Side-chain chemistry at a nanobody interface with a Lipo-like protein

How does a binder hold on to a surface that mixes exposed hydrocarbon, acidic side chains and proline-rich loops? Nonpolar groups need close neighbors, while any polar group that gives up its water needs a partner in return. That was the problem posed by this site on a Lipo-like protein from Caulobacteraceae, and the binder was a nanobody.

The target sequence: MQPPAGTAEVTGSVIYRERIMLAPPGVVTVTLADTSPMDAPAKVIATQVISDVRAPPINFKLAYDPAKIIPNHTYSVSARIEVDGKLRFITDTHTPVITRGAPTHVEMIAVGVPQT

The starting nanobody: EVQLVESGGGLVQAGDSLRLSCTASGRSISDYVVAWFRQAPGKEREFVSVIYLALRRTDYADSVRGRFSISADSAKNTVYLQMNSLKPEDTAVYYCAVTELGLGIRFIKTGKALHWGQGTQVTVSS

Every structure and effect described here came from computation, and none was measured. Residues are numbered sequentially along each chain, without an antibody numbering scheme.

At the start, the binder's CDR2 lay against target Ile90, Asp92 and the stretch from Val111 to Pro114. Its CDR3 reached from target Ile90 and His94 to the loop running from Thr35 to Pro41, where framework Arg45 formed a salt bridge with target Asp39. Each trial altered the best design so far, which I will call the template, and was compared with it.

The first trial was Y52L, in CDR2, where the tyrosine only grazed target Ile90, Thr91 and Asp92. When this substitution was made, predicted binding stayed about the same. The leucine found no lasting contact, suggesting that the ring had contributed little. The template was unchanged.

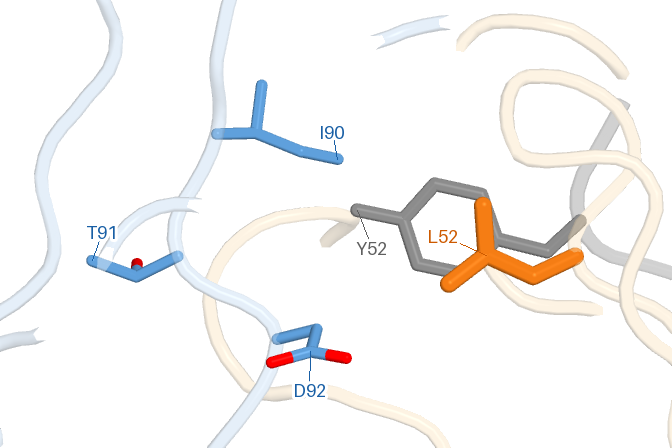
Y52L near target Ile90, Thr91 and Asp92, with the old side chain in gray, the new one in orange and target residues in blue. Dashes in these pictures mark polar contacts in a single prediction; the text follows the consensus of the predictions, so the two can differ.

Next came A54R, also in CDR2, at an alanine just within reach of target Leu87, Val113 and Pro114. This variant was predicted to outperform the template. The arginine rested against target Leu87 and Val113, probably using its long hydrocarbon stem to cover surface that a methyl group could not. Elsewhere, framework Trp116 gained a hydrogen bond to the backbone of target Met38 and contact with Asp39. A54R was carried forward.

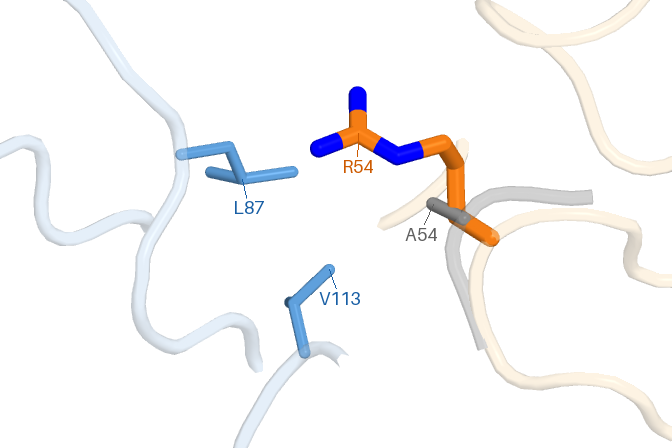
A54R with target Leu87 and Val113.

F107L replaced a CDR3 phenylalanine that sat against target Thr35 and His94. The predicted effect was strongly unfavorable. No reliable binding arrangement emerged, so there were no new contacts to inspect, but leucine may have lacked the reach and flat face to span those two residues.

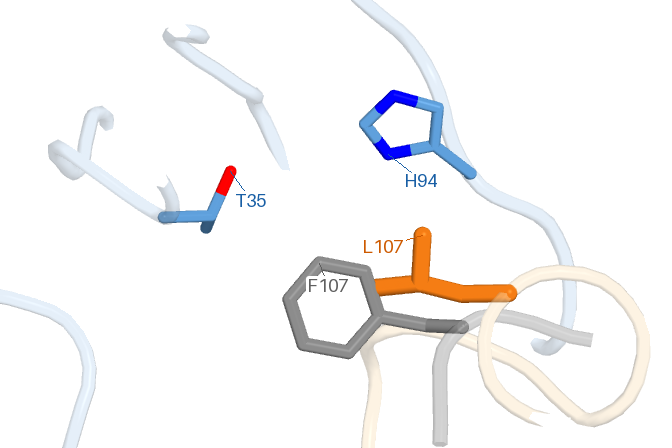
F107L with target Thr35 and His94.

R56F changed a CDR2 arginine that leaned on target Pro114 and hydrogen-bonded to the backbone of Thr116. Carrying it, the binder formed a modelled interaction that matched the template's. Phenylalanine kept the proline contact without the hydrogen bond, so that bond was apparently dispensable. Arginine stayed in the template.

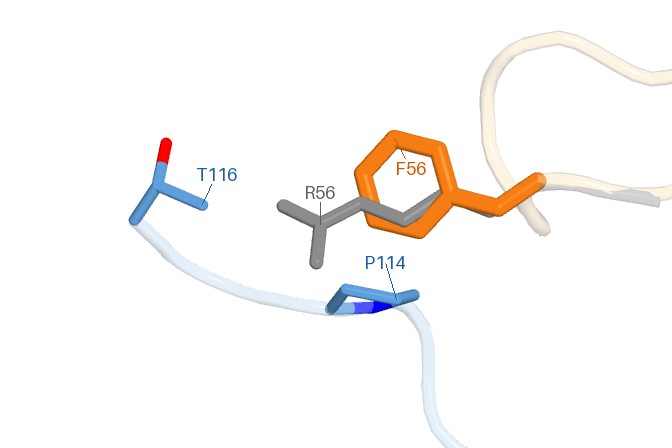
R56F with target Pro114 and Thr116.

L55V/G104L altered both loops. Binder Leu55 had lain against target Asp92, Val111 and Val113, while Gly104 skimmed Asp92. With the pair in place, predicted binding fell sharply, and the complex could not be modelled with confidence. Valine may have been too short, or leucine too bulky for the glycine's place; the trial could not separate the two.

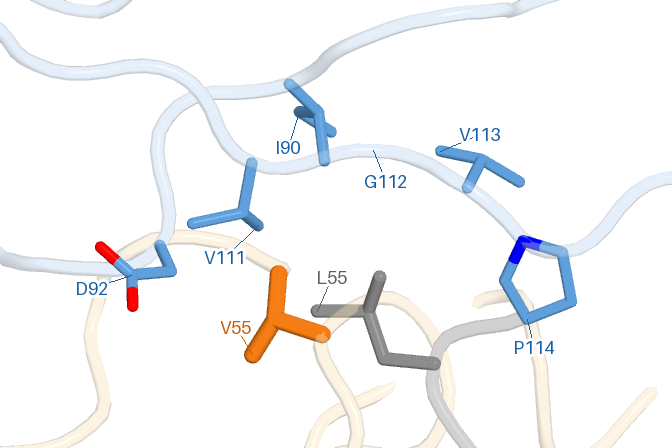
L55V, from L55V/G104L, with target Ile90, Asp92, Val111 and Val113.

L101M exchanged a CDR3 leucine that rested on target Ile90. The variant underperformed the template in the prediction. Methionine touched both target Ile90 and Leu87, and binder Leu103 gained a backbone hydrogen bond with target His94, so the contacts did not explain the decline. One possibility is that branched leucine fitted more snugly than the flexible methionine.

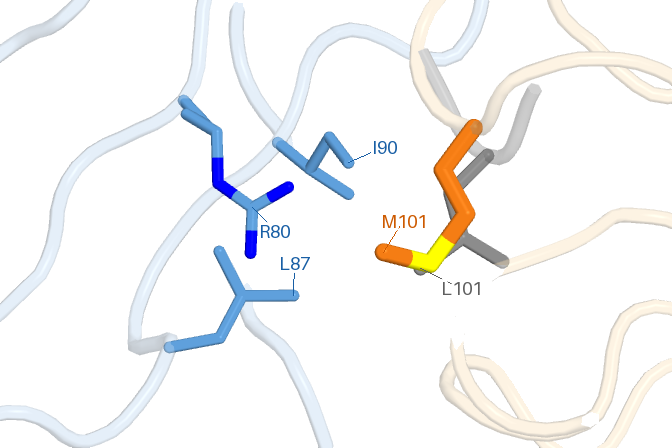
L101M with target Leu87 and Ile90.

In Y52W/L103D, the tyrosine was the one grazing target Ile90 through Asp92, and the CDR3 leucine lay loosely among target Thr35, Ser76, Ser78 and Thr91 through His94. The computed effect was highly unfavorable, with no dependable placement of the binder. A carboxylate would be costly to bury so near target Asp92, although the larger tryptophan could also have been responsible.

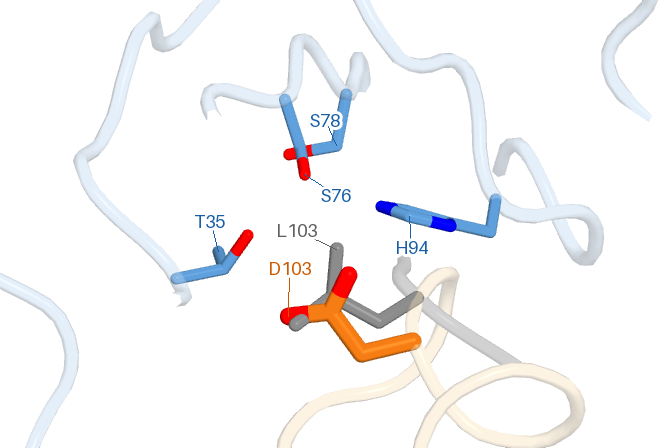
L103D, from Y52W/L103D, laid onto the earlier design's pose with target Thr35, Ser76, Ser78 and His94.

L101F/K112R changed the leucine on target Ile90 together with a CDR3 lysine that contacted target Ser36 and Met38 and hydrogen-bonded to the Thr35 backbone. Carrying both, the binder was expected to interact far more weakly than the template. Its position on the target became uncertain. Both replacements were larger, so crowding at either site was plausible.

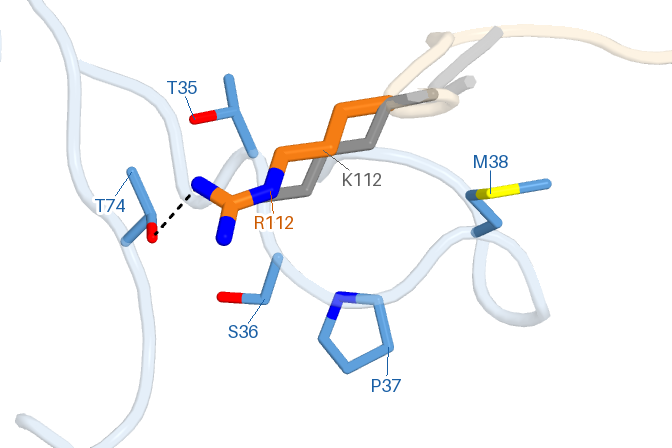
K112R, from L101F/K112R, with target Thr35, Ser36 and Met38.

L114A trimmed a leucine near the end of CDR3 that lay against target Pro41. When it was made, predicted binding rose substantially. Alanine still touched the proline, and neighboring binder Ala113 gained a backbone-to-backbone hydrogen bond with target Ala40. The leucine's particular shape may have kept the two main chains from pairing. L114A joined A54R in the template.

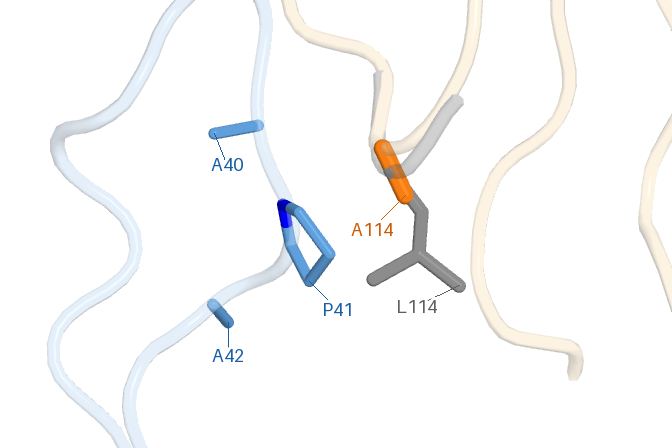
L114A with target Ala40, Pro41 and Ala42.

Y52I/A114Y replaced that new alanine on target Pro41, along with the tyrosine skirting target Ile90 through Asp92. The pair was predicted to outperform the template. Binder Ile52 had no persistent contact, while Tyr114 bonded through its backbone to that of target Ala40. Binder Ala113 now touched target Thr35 and paired with the Pro37 backbone, and Arg45 gained a hydrogen bond to the backbone of target Met38.

In exchange, binder Arg54 left target Val113, and Leu55 left target Asp92 and Val111. A closer fit along the target loop seemed to outweigh those losses, though neither substitution could be credited alone. Both were carried forward.

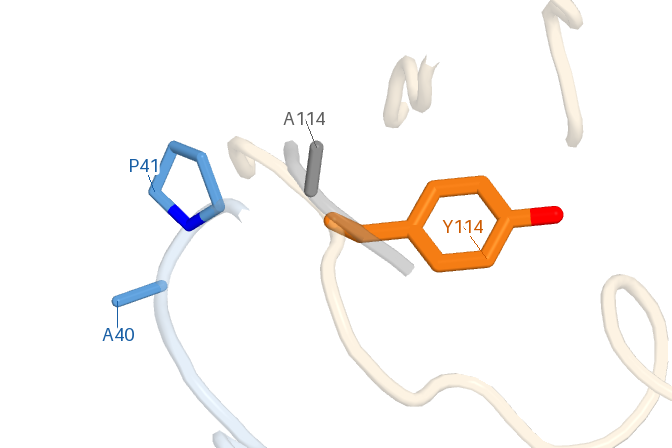
A114Y, from Y52I/A114Y, with target Ala40 and Pro41.

F107Y added a hydroxyl to the ring lying against target Thr35 and His94. The prediction was very unfavorable. Tyrosine kept the Thr35 contact and hydrogen-bonded to its backbone, but no longer rested on His94. Binder Arg45 also lost its bonds to target Met38 and Asp39. Accommodating the hydroxyl probably shifted the interface, at a cost that the new bond could not repay.

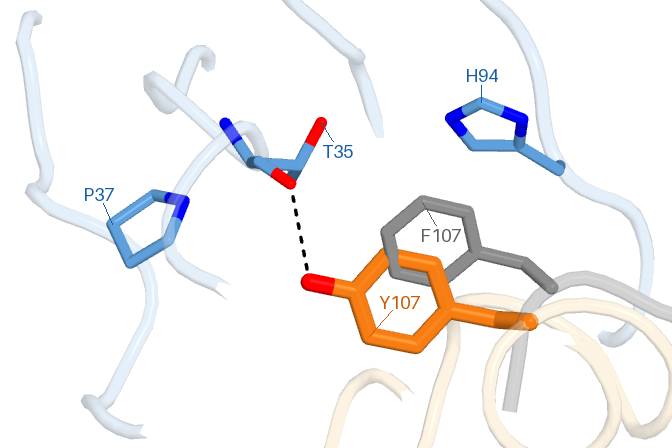
F107Y with target Thr35, Pro37 and His94.

R56W returned to the arginine on target Pro114. Carrying tryptophan, the binder had a predicted interaction about as strong as the template's. The indole covered both target Pro114 and Thr116. Together with R56F, this suggested a tolerant edge where several large side chains could serve. The template kept arginine.

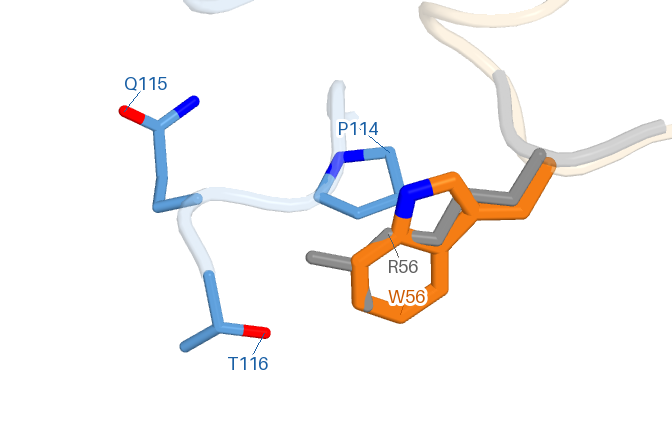
R56W with target Pro114, Gln115 and Thr116.

G104R put a long, charged side chain on the CDR3 glycine that passed lightly over target Asp92, Thr93 and His94. With this substitution, predicted binding dropped steeply, and no trustworthy complex was obtained. Despite the nearby aspartate, the position probably had little room for a side chain, or needed a backbone conformation that glycine adopts most easily. Either would also fit the earlier result with leucine.

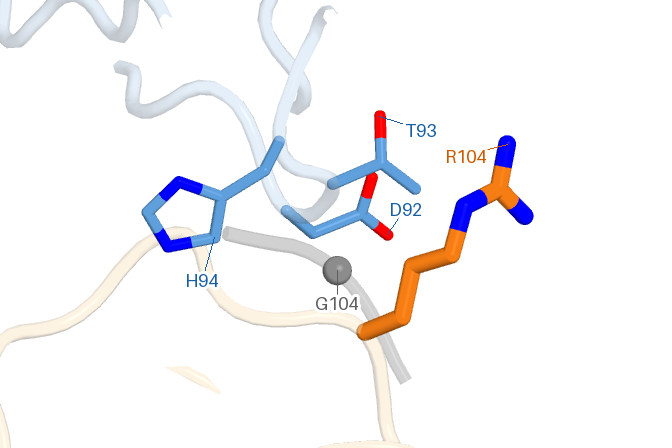
G104R with target Asp92, Thr93 and His94.

L103F/Y114F changed two binder residues that made backbone hydrogen bonds, Leu103 with target His94 and Tyr114 with target Ala40. The pair was computed to underperform the template. Phe103 kept its bond and pressed against target Thr35, Ser76 and Ser78. Phe114 touched target Ala40 and Pro41 but lost the backbone bond, and binder Arg45 let go of target Met38 and Asp39. The added nonpolar contact apparently did not compensate, whichever substitution caused the shift.

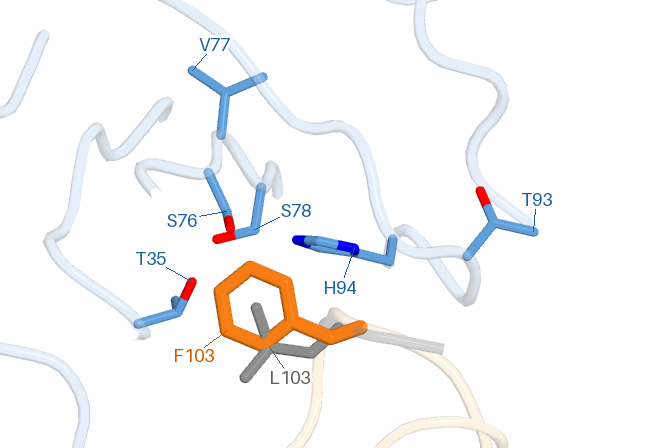
L103F, from L103F/Y114F, with target Thr35, Ser76, Ser78 and His94.

L103S/T110F took the same leucine, paired with target His94, and a CDR3 threonine that brushed target Met38. The modelled effect was severely unfavorable. Serine held no stable contact, and phenylalanine still only brushed Met38. Binder Gly102 lost its hydrogen bond to target Thr91, and Arg45 lost its bonds to the target loop. Leucine's bulk may have steadied this part of CDR3, but a contribution from T110F could not be excluded.

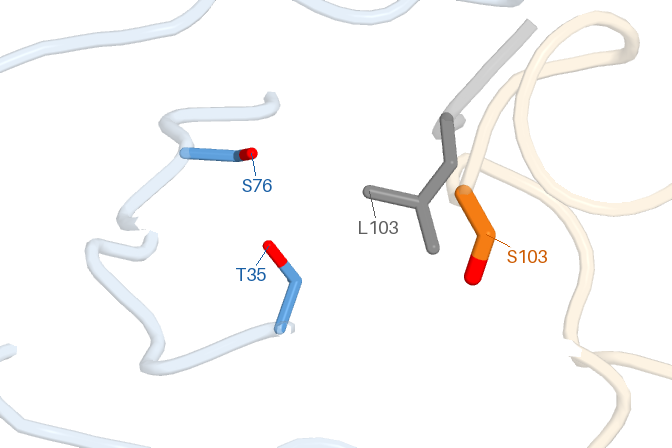
L103S, from L103S/T110F, with target Thr35 and Ser76.

Y114E placed an acid at the binder position whose backbone paired with target Ala40. Carrying it, the binder was predicted to interact more weakly than the template. Glutamate touched target Pro41, but the backbone pairing disappeared, as did the bonds from binder Arg45 to target Met38 and Asp39. A negative charge near Asp39 may have disturbed the fit along this loop.

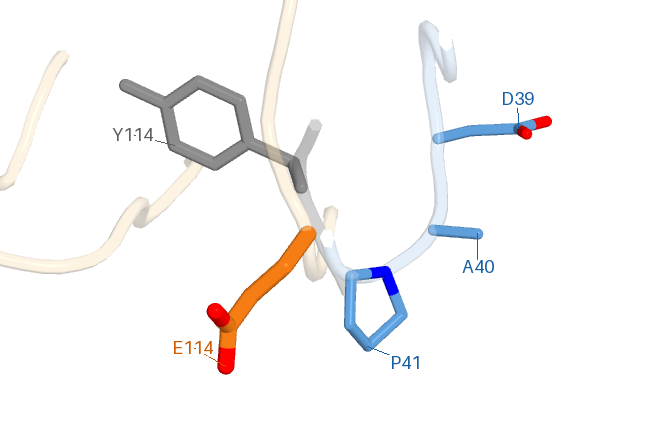
Y114E with target Asp39, Ala40 and Pro41.

G104L/F107K replaced the glycine beside target Asp92 through His94 and the phenylalanine on target Thr35 and His94. When both were changed, predicted binding fell a long way, and the binder had no well-defined placement. Each position had already resisted single substitutions, so either the added bulk or the exchange of a ring for a charge could have been enough.

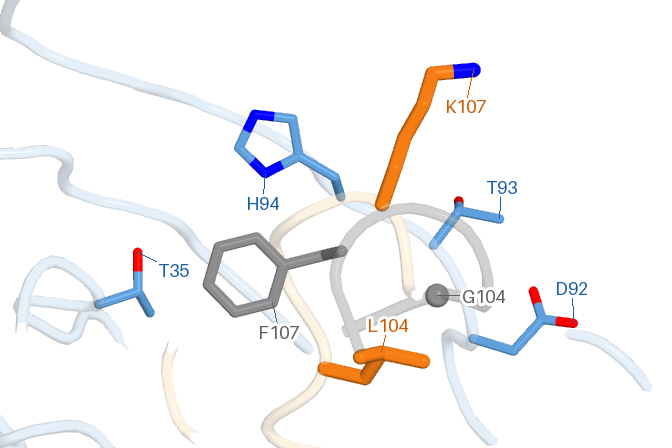
G104L/F107K with target Thr35, Asp92, Thr93 and His94.

The best design overall was therefore Y52I/A54R/L114Y relative to the start. It was predicted to bind far better than the starting nanobody, with a confidently modelled interface.

Its sequence: EVQLVESGGGLVQAGDSLRLSCTASGRSISDYVVAWFRQAPGKEREFVSVIILRLRRTDYADSVRGRFSISADSAKNTVYLQMNSLKPEDTAVYYCAVTELGLGIRFIKTGKAYHWGQGTQVTVSS

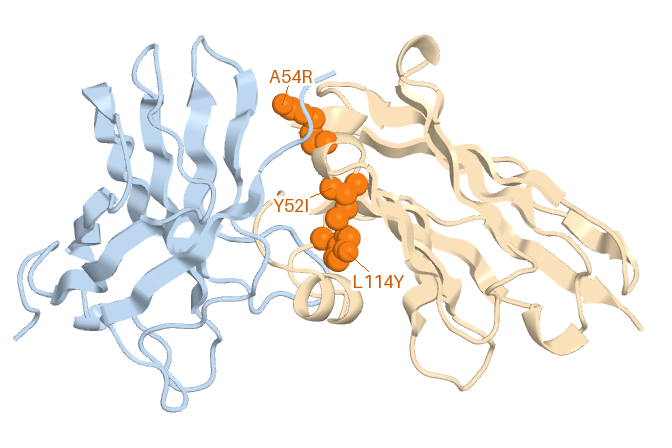
The whole final complex, with the target in pale blue, the binder in pale orange and the side chains that differ from the start as orange spheres.

So what did this target want? At the center, the predictions favored binder Phe107 against target Thr35 and His94, glycine at binder position 104, and leucine at binder position 101 on target Ile90. Binder Gly102 and Leu103 supplied backbone hydrogen bonds to target Thr91 and His94. In CDR2, the favored design had the long side chain of Arg54 on target Leu87, Leu55 on target Ile90 and Val113, and Arg57 in a salt bridge with target Asp92. Binder positions 52 and 56 appeared more permissive.

Along the target loop, the predictions favored backbone pairing from binder Ala113 and Tyr114 to target Pro37 and Ala40, supported by framework Arg45 and Trp116 at target Met38 and Asp39. At binder position 114, alanine and tyrosine both featured in improved designs, so this pairing seemed to matter more than size.

The predictions argued against leucine or glutamate at binder position 114, methionine at 101, bulk at 104, and even close relatives of phenylalanine at 107. Replacing binder Leu103 also fared poorly, though it was only tried alongside other substitutions. Above all, they discouraged buying a new contact at the price of the hydrogen bonds and salt bridge that held the target loop.